Mutating a minibinder against a bacterial ASCH domain-containing protein

The starting design is a 79-residue minibinder that meets its target, a bacterial ASCH domain-containing protein, with its N-terminal segment, its second helix and several strands.

Starting design: MRHPQPYIPREKIESLSPEELFEYLKEAVEDFGFGDGTVIIRVIDPEDPDFGLELEAKYDPEEDELTVKIIFSTEEEEQ

Target: MPVPEHIAPFWREFIATRTEDPTPRFLEAFFFDDNEPSANELAQLVLAGRKRATAGLLWSFQKAGALVPEPGNLSVVTNFARQPQCVIETTRVDIGPFEEVTAEFASVEGEGDGSLEYWRRAHTAYFGRECQRIGRTPDPRMPVVCERFEVIFRPAPGSDA

All structures here are computed, and every effect on binding is an estimate that no experiment has checked.

The binder's Met1 lies among target Asp33, His123 and Tyr126, while its Arg2 forms salt bridges with target Glu28 and Glu147. The second helix rests against target Lys63, Ala64 and Ile134, and the second and third strands face target Pro4 and Arg82. Each new design is made from, and compared with, the best so far, called the incumbent.

What does Phe32Leu do in the binder's second helix, where the ring rests on target Lys63, Ala64 and Ile134? The modelled interface deteriorates sharply. Leucine keeps only the Ala64 contact, and binder Tyr7 loses its hydrogen bond to target Glu28. Hydrophobicity alone seems insufficient, probably because the smaller side chain cannot span this patch.

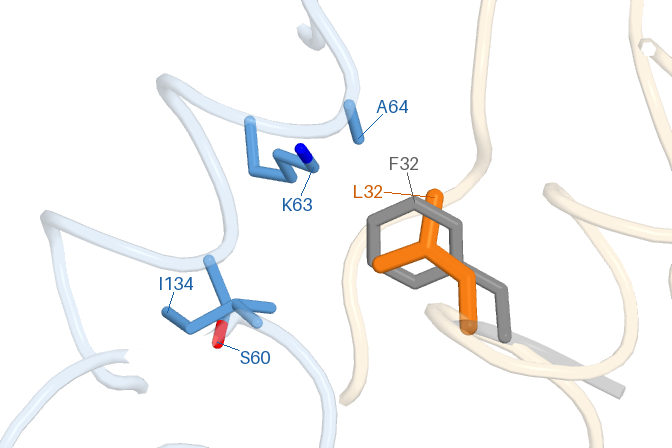
Phe32Leu is shown with the old side chain in gray, the new one in orange, and target Ser60, Lys63, Ala64 and Ile134 in blue. Each close-up shows one of several predicted models, with close polar atoms joined by dashes; the discussion ignores those that don't recur across predictions.

Binder Pro6, in the N-terminal loop, only grazes target Ala64. How does Pro6Arg fare? It brings a large deterioration of the modelled interface. Arginine does settle against Ala64, but binder Phe32 parts from target Ile134 and binder Ile40 from target Arg82. Proline restricts the backbone, so it may help position the binder while touching little itself.

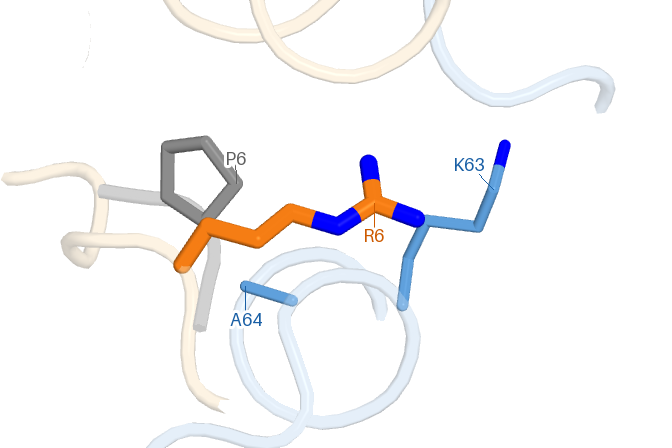
Pro6Arg appears beside target Lys63 and Ala64.

What if Phe32His puts a different ring against target Lys63, Ala64 and Ile134? The modelled interface deteriorates. Histidine merely brushes Ala64, and the salt bridge from binder Glu54 to target Arg82 disappears. A smaller, more polar ring is probably a poor match for the hydrocarbon surface of this patch.

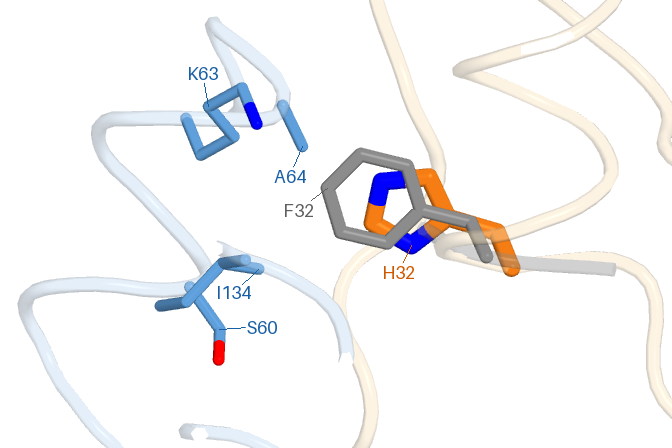
Phe32His is drawn with target Ser60, Lys63, Ala64 and Ile134.

Binder Met1 makes backbone hydrogen bonds with target Asp33 and Ala55, among others, while binder Pro6 skims target Ala64. What follows from Met1Trp with Pro6Trp? The modelled interface deteriorates severely. Trp1 still reaches target Asp33, His123 and Tyr126, and Trp6 leans on target Lys63 and Ala64, but the binder's first two residues both lose their backbone bonds to target Ala55. Added bulk may unseat the terminus, though neither mutation can be blamed alone.

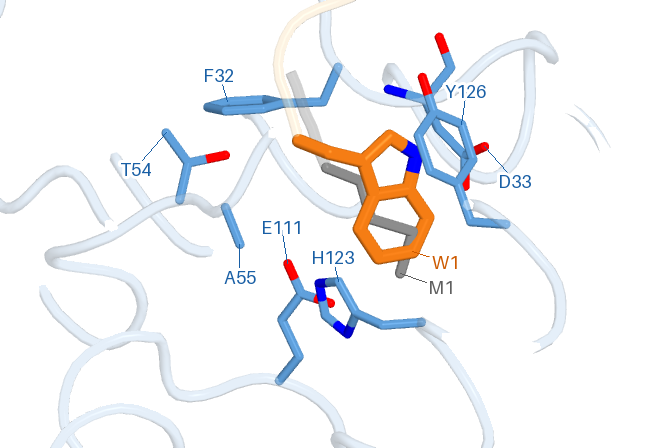
Met1Trp is shown among target residues including Asp33, Ala55, His123 and Tyr126.

How does Met1Asn, at that same terminus, work with Arg42Leu, which replaces a second-strand residue touching target Pro4 and hydrogen-bonding to the backbone of target Pro2? Together they make the modelled interface deteriorate. Asn1 hydrogen-bonds to target Asp33, Glu111 and His123 but lacks methionine's backbone bonds to target Thr54 and Glu109. Leu42 touches both prolines without a hydrogen bond. The new polar contacts may not repay the cost of shedding water, but the two effects cannot be separated.

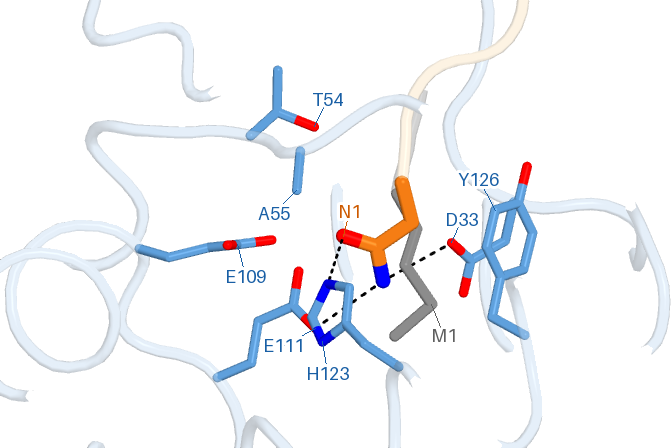
Met1Asn appears with target residues including Asp33, Thr54, Glu109, Glu111 and His123.

Binder Gln5, in the N-terminal loop, lightly touches target Glu28, Ala29, Ala64 and Ala66. What happens when Gln5Phe adds a ring there and Phe32Gly removes the one on target Lys63, Ala64 and Ile134? The modelled interface deteriorates. The binder shifts, and Phe5 takes over the vacated patch while Gly32 makes no lasting contact. A ring supplied by the loop may anchor the binder less well, and glycine may also loosen the helix.

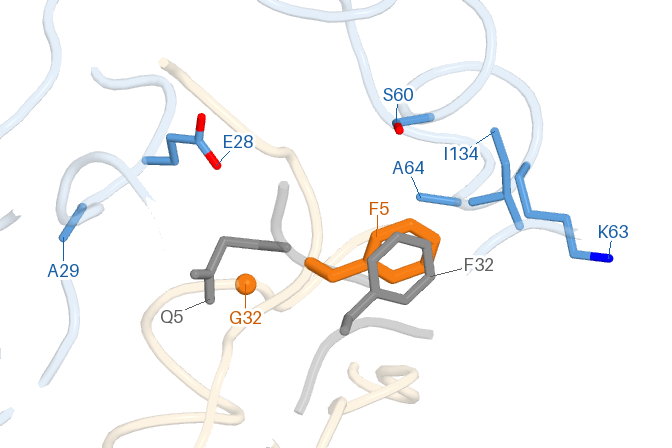
Gln5Phe and Phe32Gly are drawn with target Glu28, Ala29, Ser60, Lys63, Ala64 and Ile134.

What comes of Phe32Met, facing that same patch, together with Thr74Asp, at a binder loop position with no steady target contact? The result is a deterioration of the modelled interface. Met32 reaches target Ser60, Lys63 and Ala64 but misses Ile134, and Asp74 stays free. Losing the broad, rigid ring is the likelier cause, although this design does not isolate it.

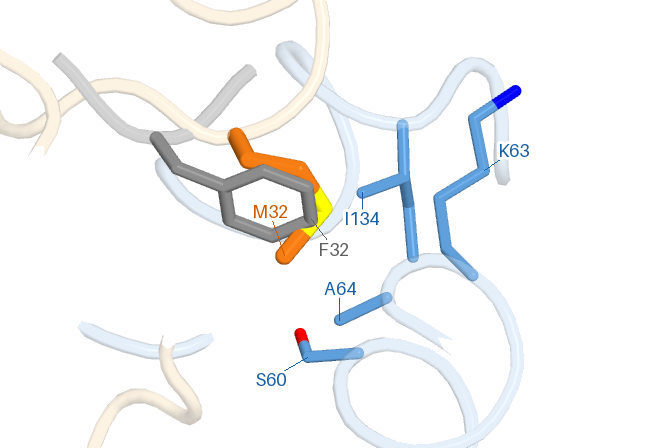
Phe32Met is shown near target Ser60, Lys63, Ala64 and Ile134.

Tyr7, on the binder's first strand, lies against target Met1, Gly65 and Ala66, hydrogen-bonds to target Glu28 and pairs its backbone with target Ala64. What is the effect of Tyr7Met? The modelled interface improves, and this design becomes the incumbent. Methionine gives up Glu28 and Gly65 but keeps the rest, while binder Phe34 trades target Phe80 for Asp34 and Arg133. A slimmer, flexible side chain may let the surrounding surfaces settle together.

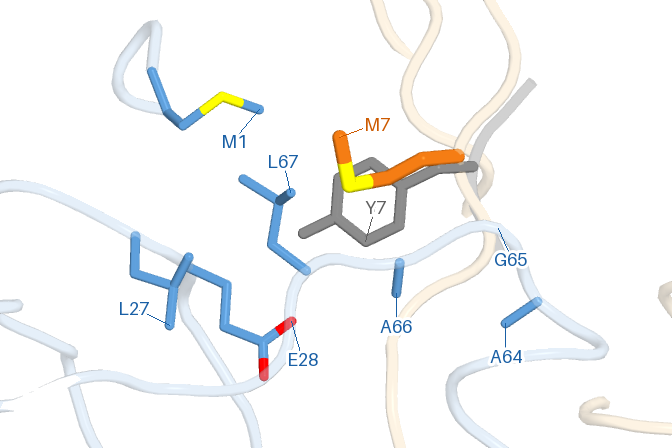
Tyr7Met appears with target residues including Met1, Glu28, Ala64 and Ala66.

Binder Arg42 now lies along target Met1 and Glu28 and hydrogen-bonds to the backbone of target Leu27. How does Arg42Phe compare? Here the modelled interface deteriorates greatly. The ring touches target Met1 and Pro2 but cannot donate a hydrogen bond. This site probably favors a long donor, whose positive charge would also suit the nearby glutamate.

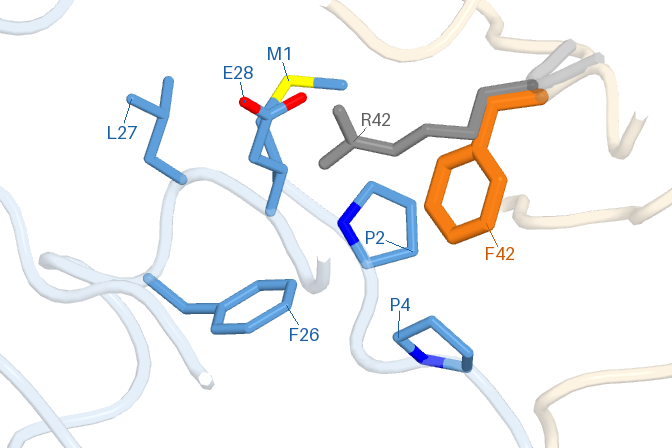
Arg42Phe is drawn with target residues including Met1, Pro2, Leu27 and Glu28.

And what if Arg42Ala trims the side chain that reaches target Met1, Leu27 and Glu28 to a methyl group? The modelled interface deteriorates, though less than with phenylalanine. Alanine holds no stable contact. Both replacements lose arginine's hydrogen bond, and the ring may pay a further price for its shape.

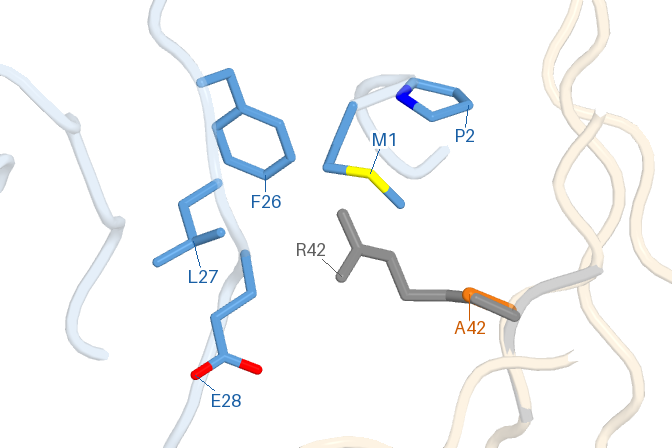
Arg42Ala is shown with target Met1, Pro2, Phe26, Leu27 and Glu28.

Glu77, in the binder's C-terminal tail, has no persistent partner on the target. What does Glu77Trp bring? The modelled interface is essentially unchanged, so the incumbent stays. Tryptophan finds no partner either, and its large surface presumably adds nothing without something to cover.

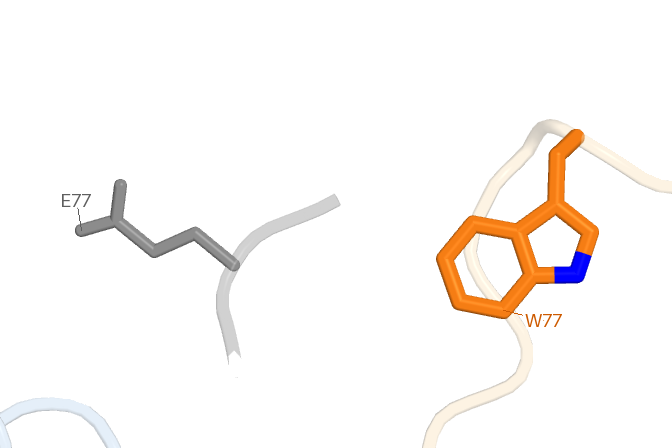
Glu77Trp is shown with the old binder laid onto the new pose and no target residue near enough to draw.

Ile40, on the binder's second strand, leans against target Arg82. What happens with Ile40Asp? The modelled interface holds about level, and isoleucine is retained. Aspartate forms a salt bridge with Arg82, but the attraction may only offset the lost packing and the cost of drawing charges out of water.

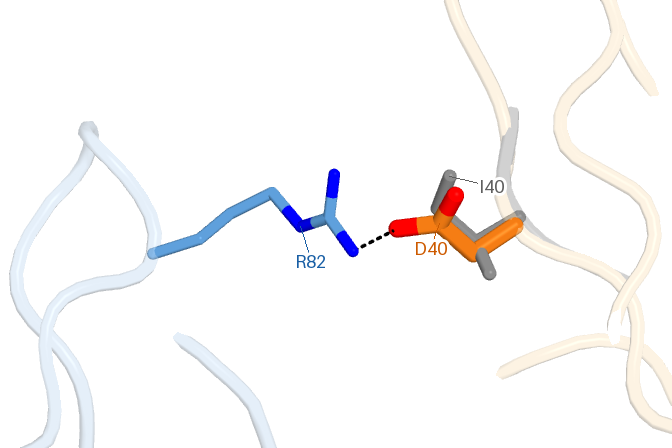
Ile40Asp appears beside target Arg82.

Binder Met7 touches target Met1 and Ala66 and shares a backbone hydrogen bond with target Ala64. How does Met7Arg fare? There is no appreciable change in the modelled interface, and methionine stays. Arginine keeps the Ala64 and Ala66 contacts and bonds to the backbone of target Leu27, while binder Arg42 switches from Leu27 to target Pro2. This looks like an exchange of partners with little net gain.

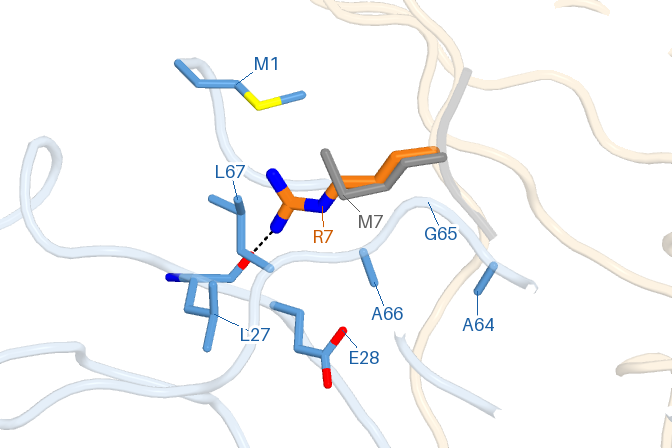
Met7Arg is drawn with target residues including Met1, Leu27, Ala64 and Ala66.

Phe72, on the binder's fourth strand, scarcely reaches target Glu5. What does Phe72Ser do? It improves the modelled interface and joins Tyr7Met in the incumbent. Serine fits against target Pro4 and hydrogen-bonds to the backbone of Glu5. Farther off, binder Met1 gains packing against target Ala55 and Phe127. The small hydroxyl side chain probably allows a close polar contact where the ring had little use.

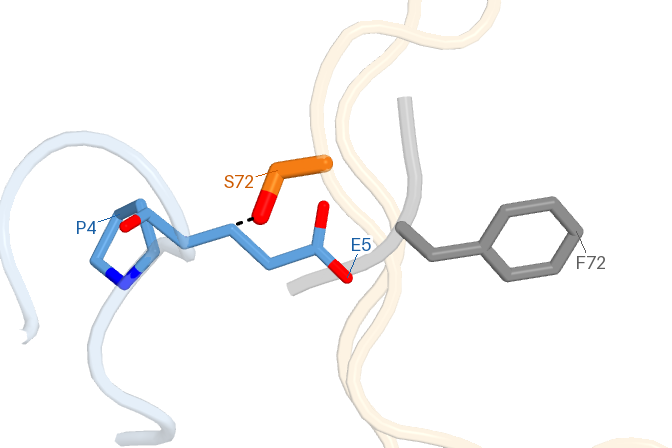
Phe72Ser is shown by target Pro4 and Glu5, with the old binder laid onto the new pose.

Glu27, in the binder's second helix, forms a salt bridge with target Lys63. What follows from Glu27Phe? The modelled interface deteriorates steeply. Phenylalanine makes no lasting contact, and binder Met1 loses its packing against target Ala55 and Phe127. The charge pair likely helps hold the helix in place, a job an uncharged ring cannot easily take over.

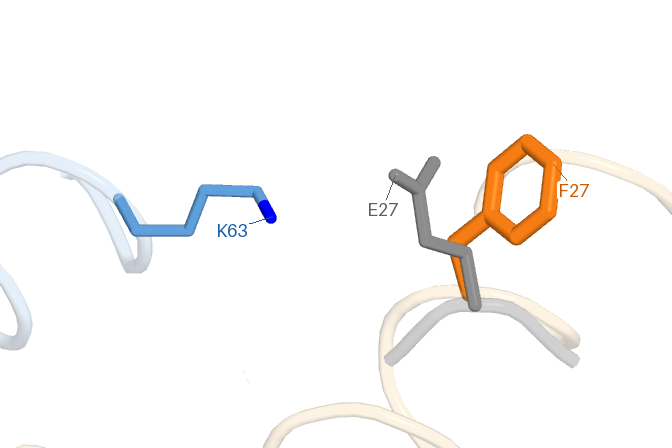
Glu27Phe appears with target Lys63.

Binder Pro4, in the N-terminal loop, now rests on target Ser60 and Phe61. Binder Asp31, in the second helix, pairs with target Lys63 and bonds through its backbone to target Arg133. What do Pro4Ile and Asp31Ser do together? With this pair the modelled interface improves, and both are carried forward. Ile4 keeps proline's partners. Ser31 drops the salt bridge but adds a hydrogen bond to the backbone of Arg133, and binder His3 gains bonds to the backbones of target Phe31 and Asp33. A freer loop, a well-placed hydroxyl or both could be responsible.

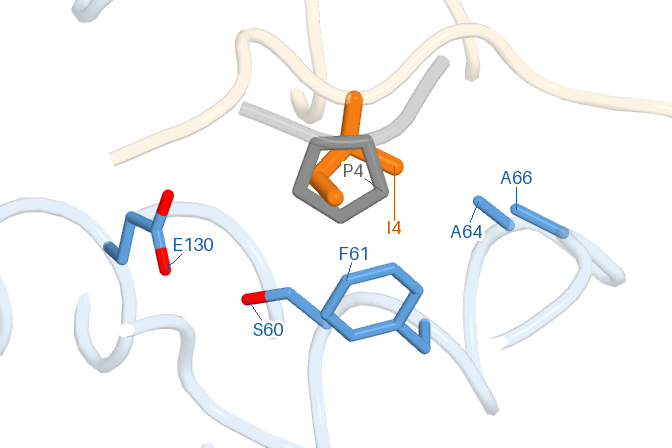
Pro4Ile is drawn with target Ser60, Phe61, Ala64, Ala66 and Glu130.

What about Glu76Pro, at a position in the binder's tail that has no regular contact with the target? The modelled interface stays much as it was, and the mutation is not kept. Proline makes no steady contact either, so any stiffening probably occurs too far from the interface to matter.

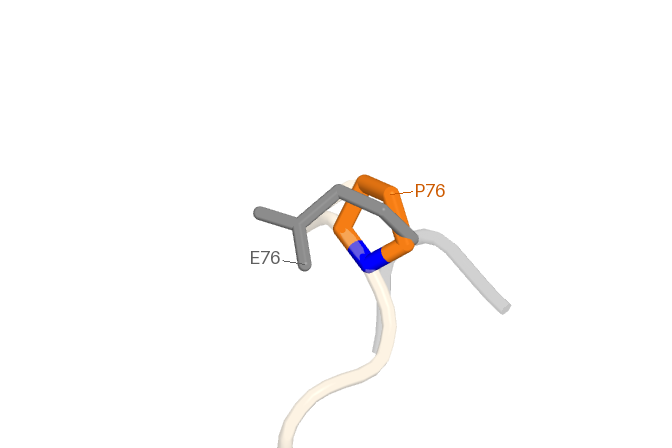
Glu76Pro is shown with no target residue close enough to draw.

Binder Phe32 now covers target Ser60, Lys63, Ala64 and Ile134. How does Phe32Tyr compare? It leaves the modelled interface about the same, and the incumbent stands. Tyrosine preserves all four contacts and adds hydrogen bonds to the backbones of Ser60 and Ala64. The shared six-membered ring appears to do the work, while the hydroxyl may simply trade bonds to water for bonds to protein.

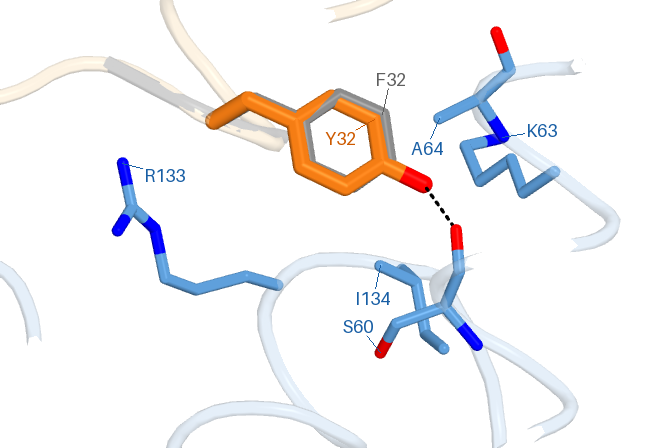
Phe32Tyr appears with target Ser60, Lys63, Ala64, Arg133 and Ile134.

Binder Met7 now touches target Leu67 and pairs with the backbone of target Ala64, while binder Ser31 bonds to target Arg133. What results from Met7Leu with Ser31Trp? The modelled interface deteriorates. Leu7 adds packing against target Met1, Gly65 and Ala66, and Trp31 spreads over target Lys63, Arg133 and Ile134. However, binder Glu27 loses its salt bridge to Lys63, and binder Glu30 its backbone bond to Arg133. Tryptophan may crowd out these polar contacts, though leucine could share the blame.

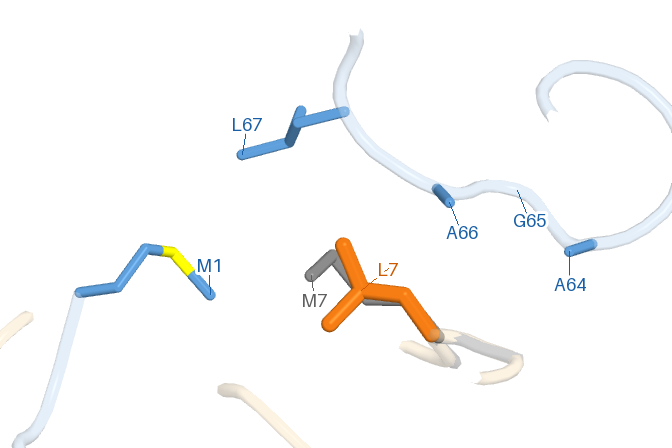
Met7Leu is drawn with target Met1, Ala64, Gly65, Ala66 and Leu67.

The best design overall carries Pro4Ile, Tyr7Met, Asp31Ser and Phe72Ser. Its modelled interface is greatly improved over the start and is predicted with confidence.

Final design: MRHIQPMIPREKIESLSPEELFEYLKEAVESFGFGDGTVIIRVIDPEDPDFGLELEAKYDPEEDELTVKIISSTEEEEQ

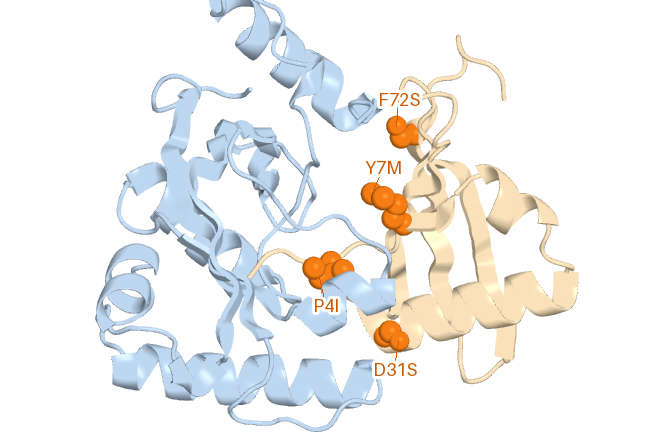
The final complex has the target in pale blue and the binder in pale orange, with side chains that differ from the start as orange spheres.

The predictions favor a binder whose N-terminus lies closely along the target, with its Met1 and His3 bonded to the target backbone and its Arg2 paired with target Glu28 and Glu147. They support keeping binder Pro6, followed by a flexible, unbranched methionine or arginine at position 7. In the second helix, they favor glutamate at 27 for target Lys63, and phenylalanine or tyrosine at 32 to reach from target Ala64 to Ile134. Isoleucine at 4 and serine at 31 are supported only as a pair. On the strands, arginine at 42 and a small hydroxyl at 72 suit the target's exposed backbone, while position 40 accepts either isoleucine or aspartate against target Arg82.

The same predictions argue against shrinking or removing the ring at binder position 32 and against swapping the charges at 27 or 42 for hydrophobic groups. Less certainly, since those mutations came in pairs, they discourage replacing binder Met1 or adding bulk at 31. The changes tried at tail positions 76 and 77 offer no expected gain in binding.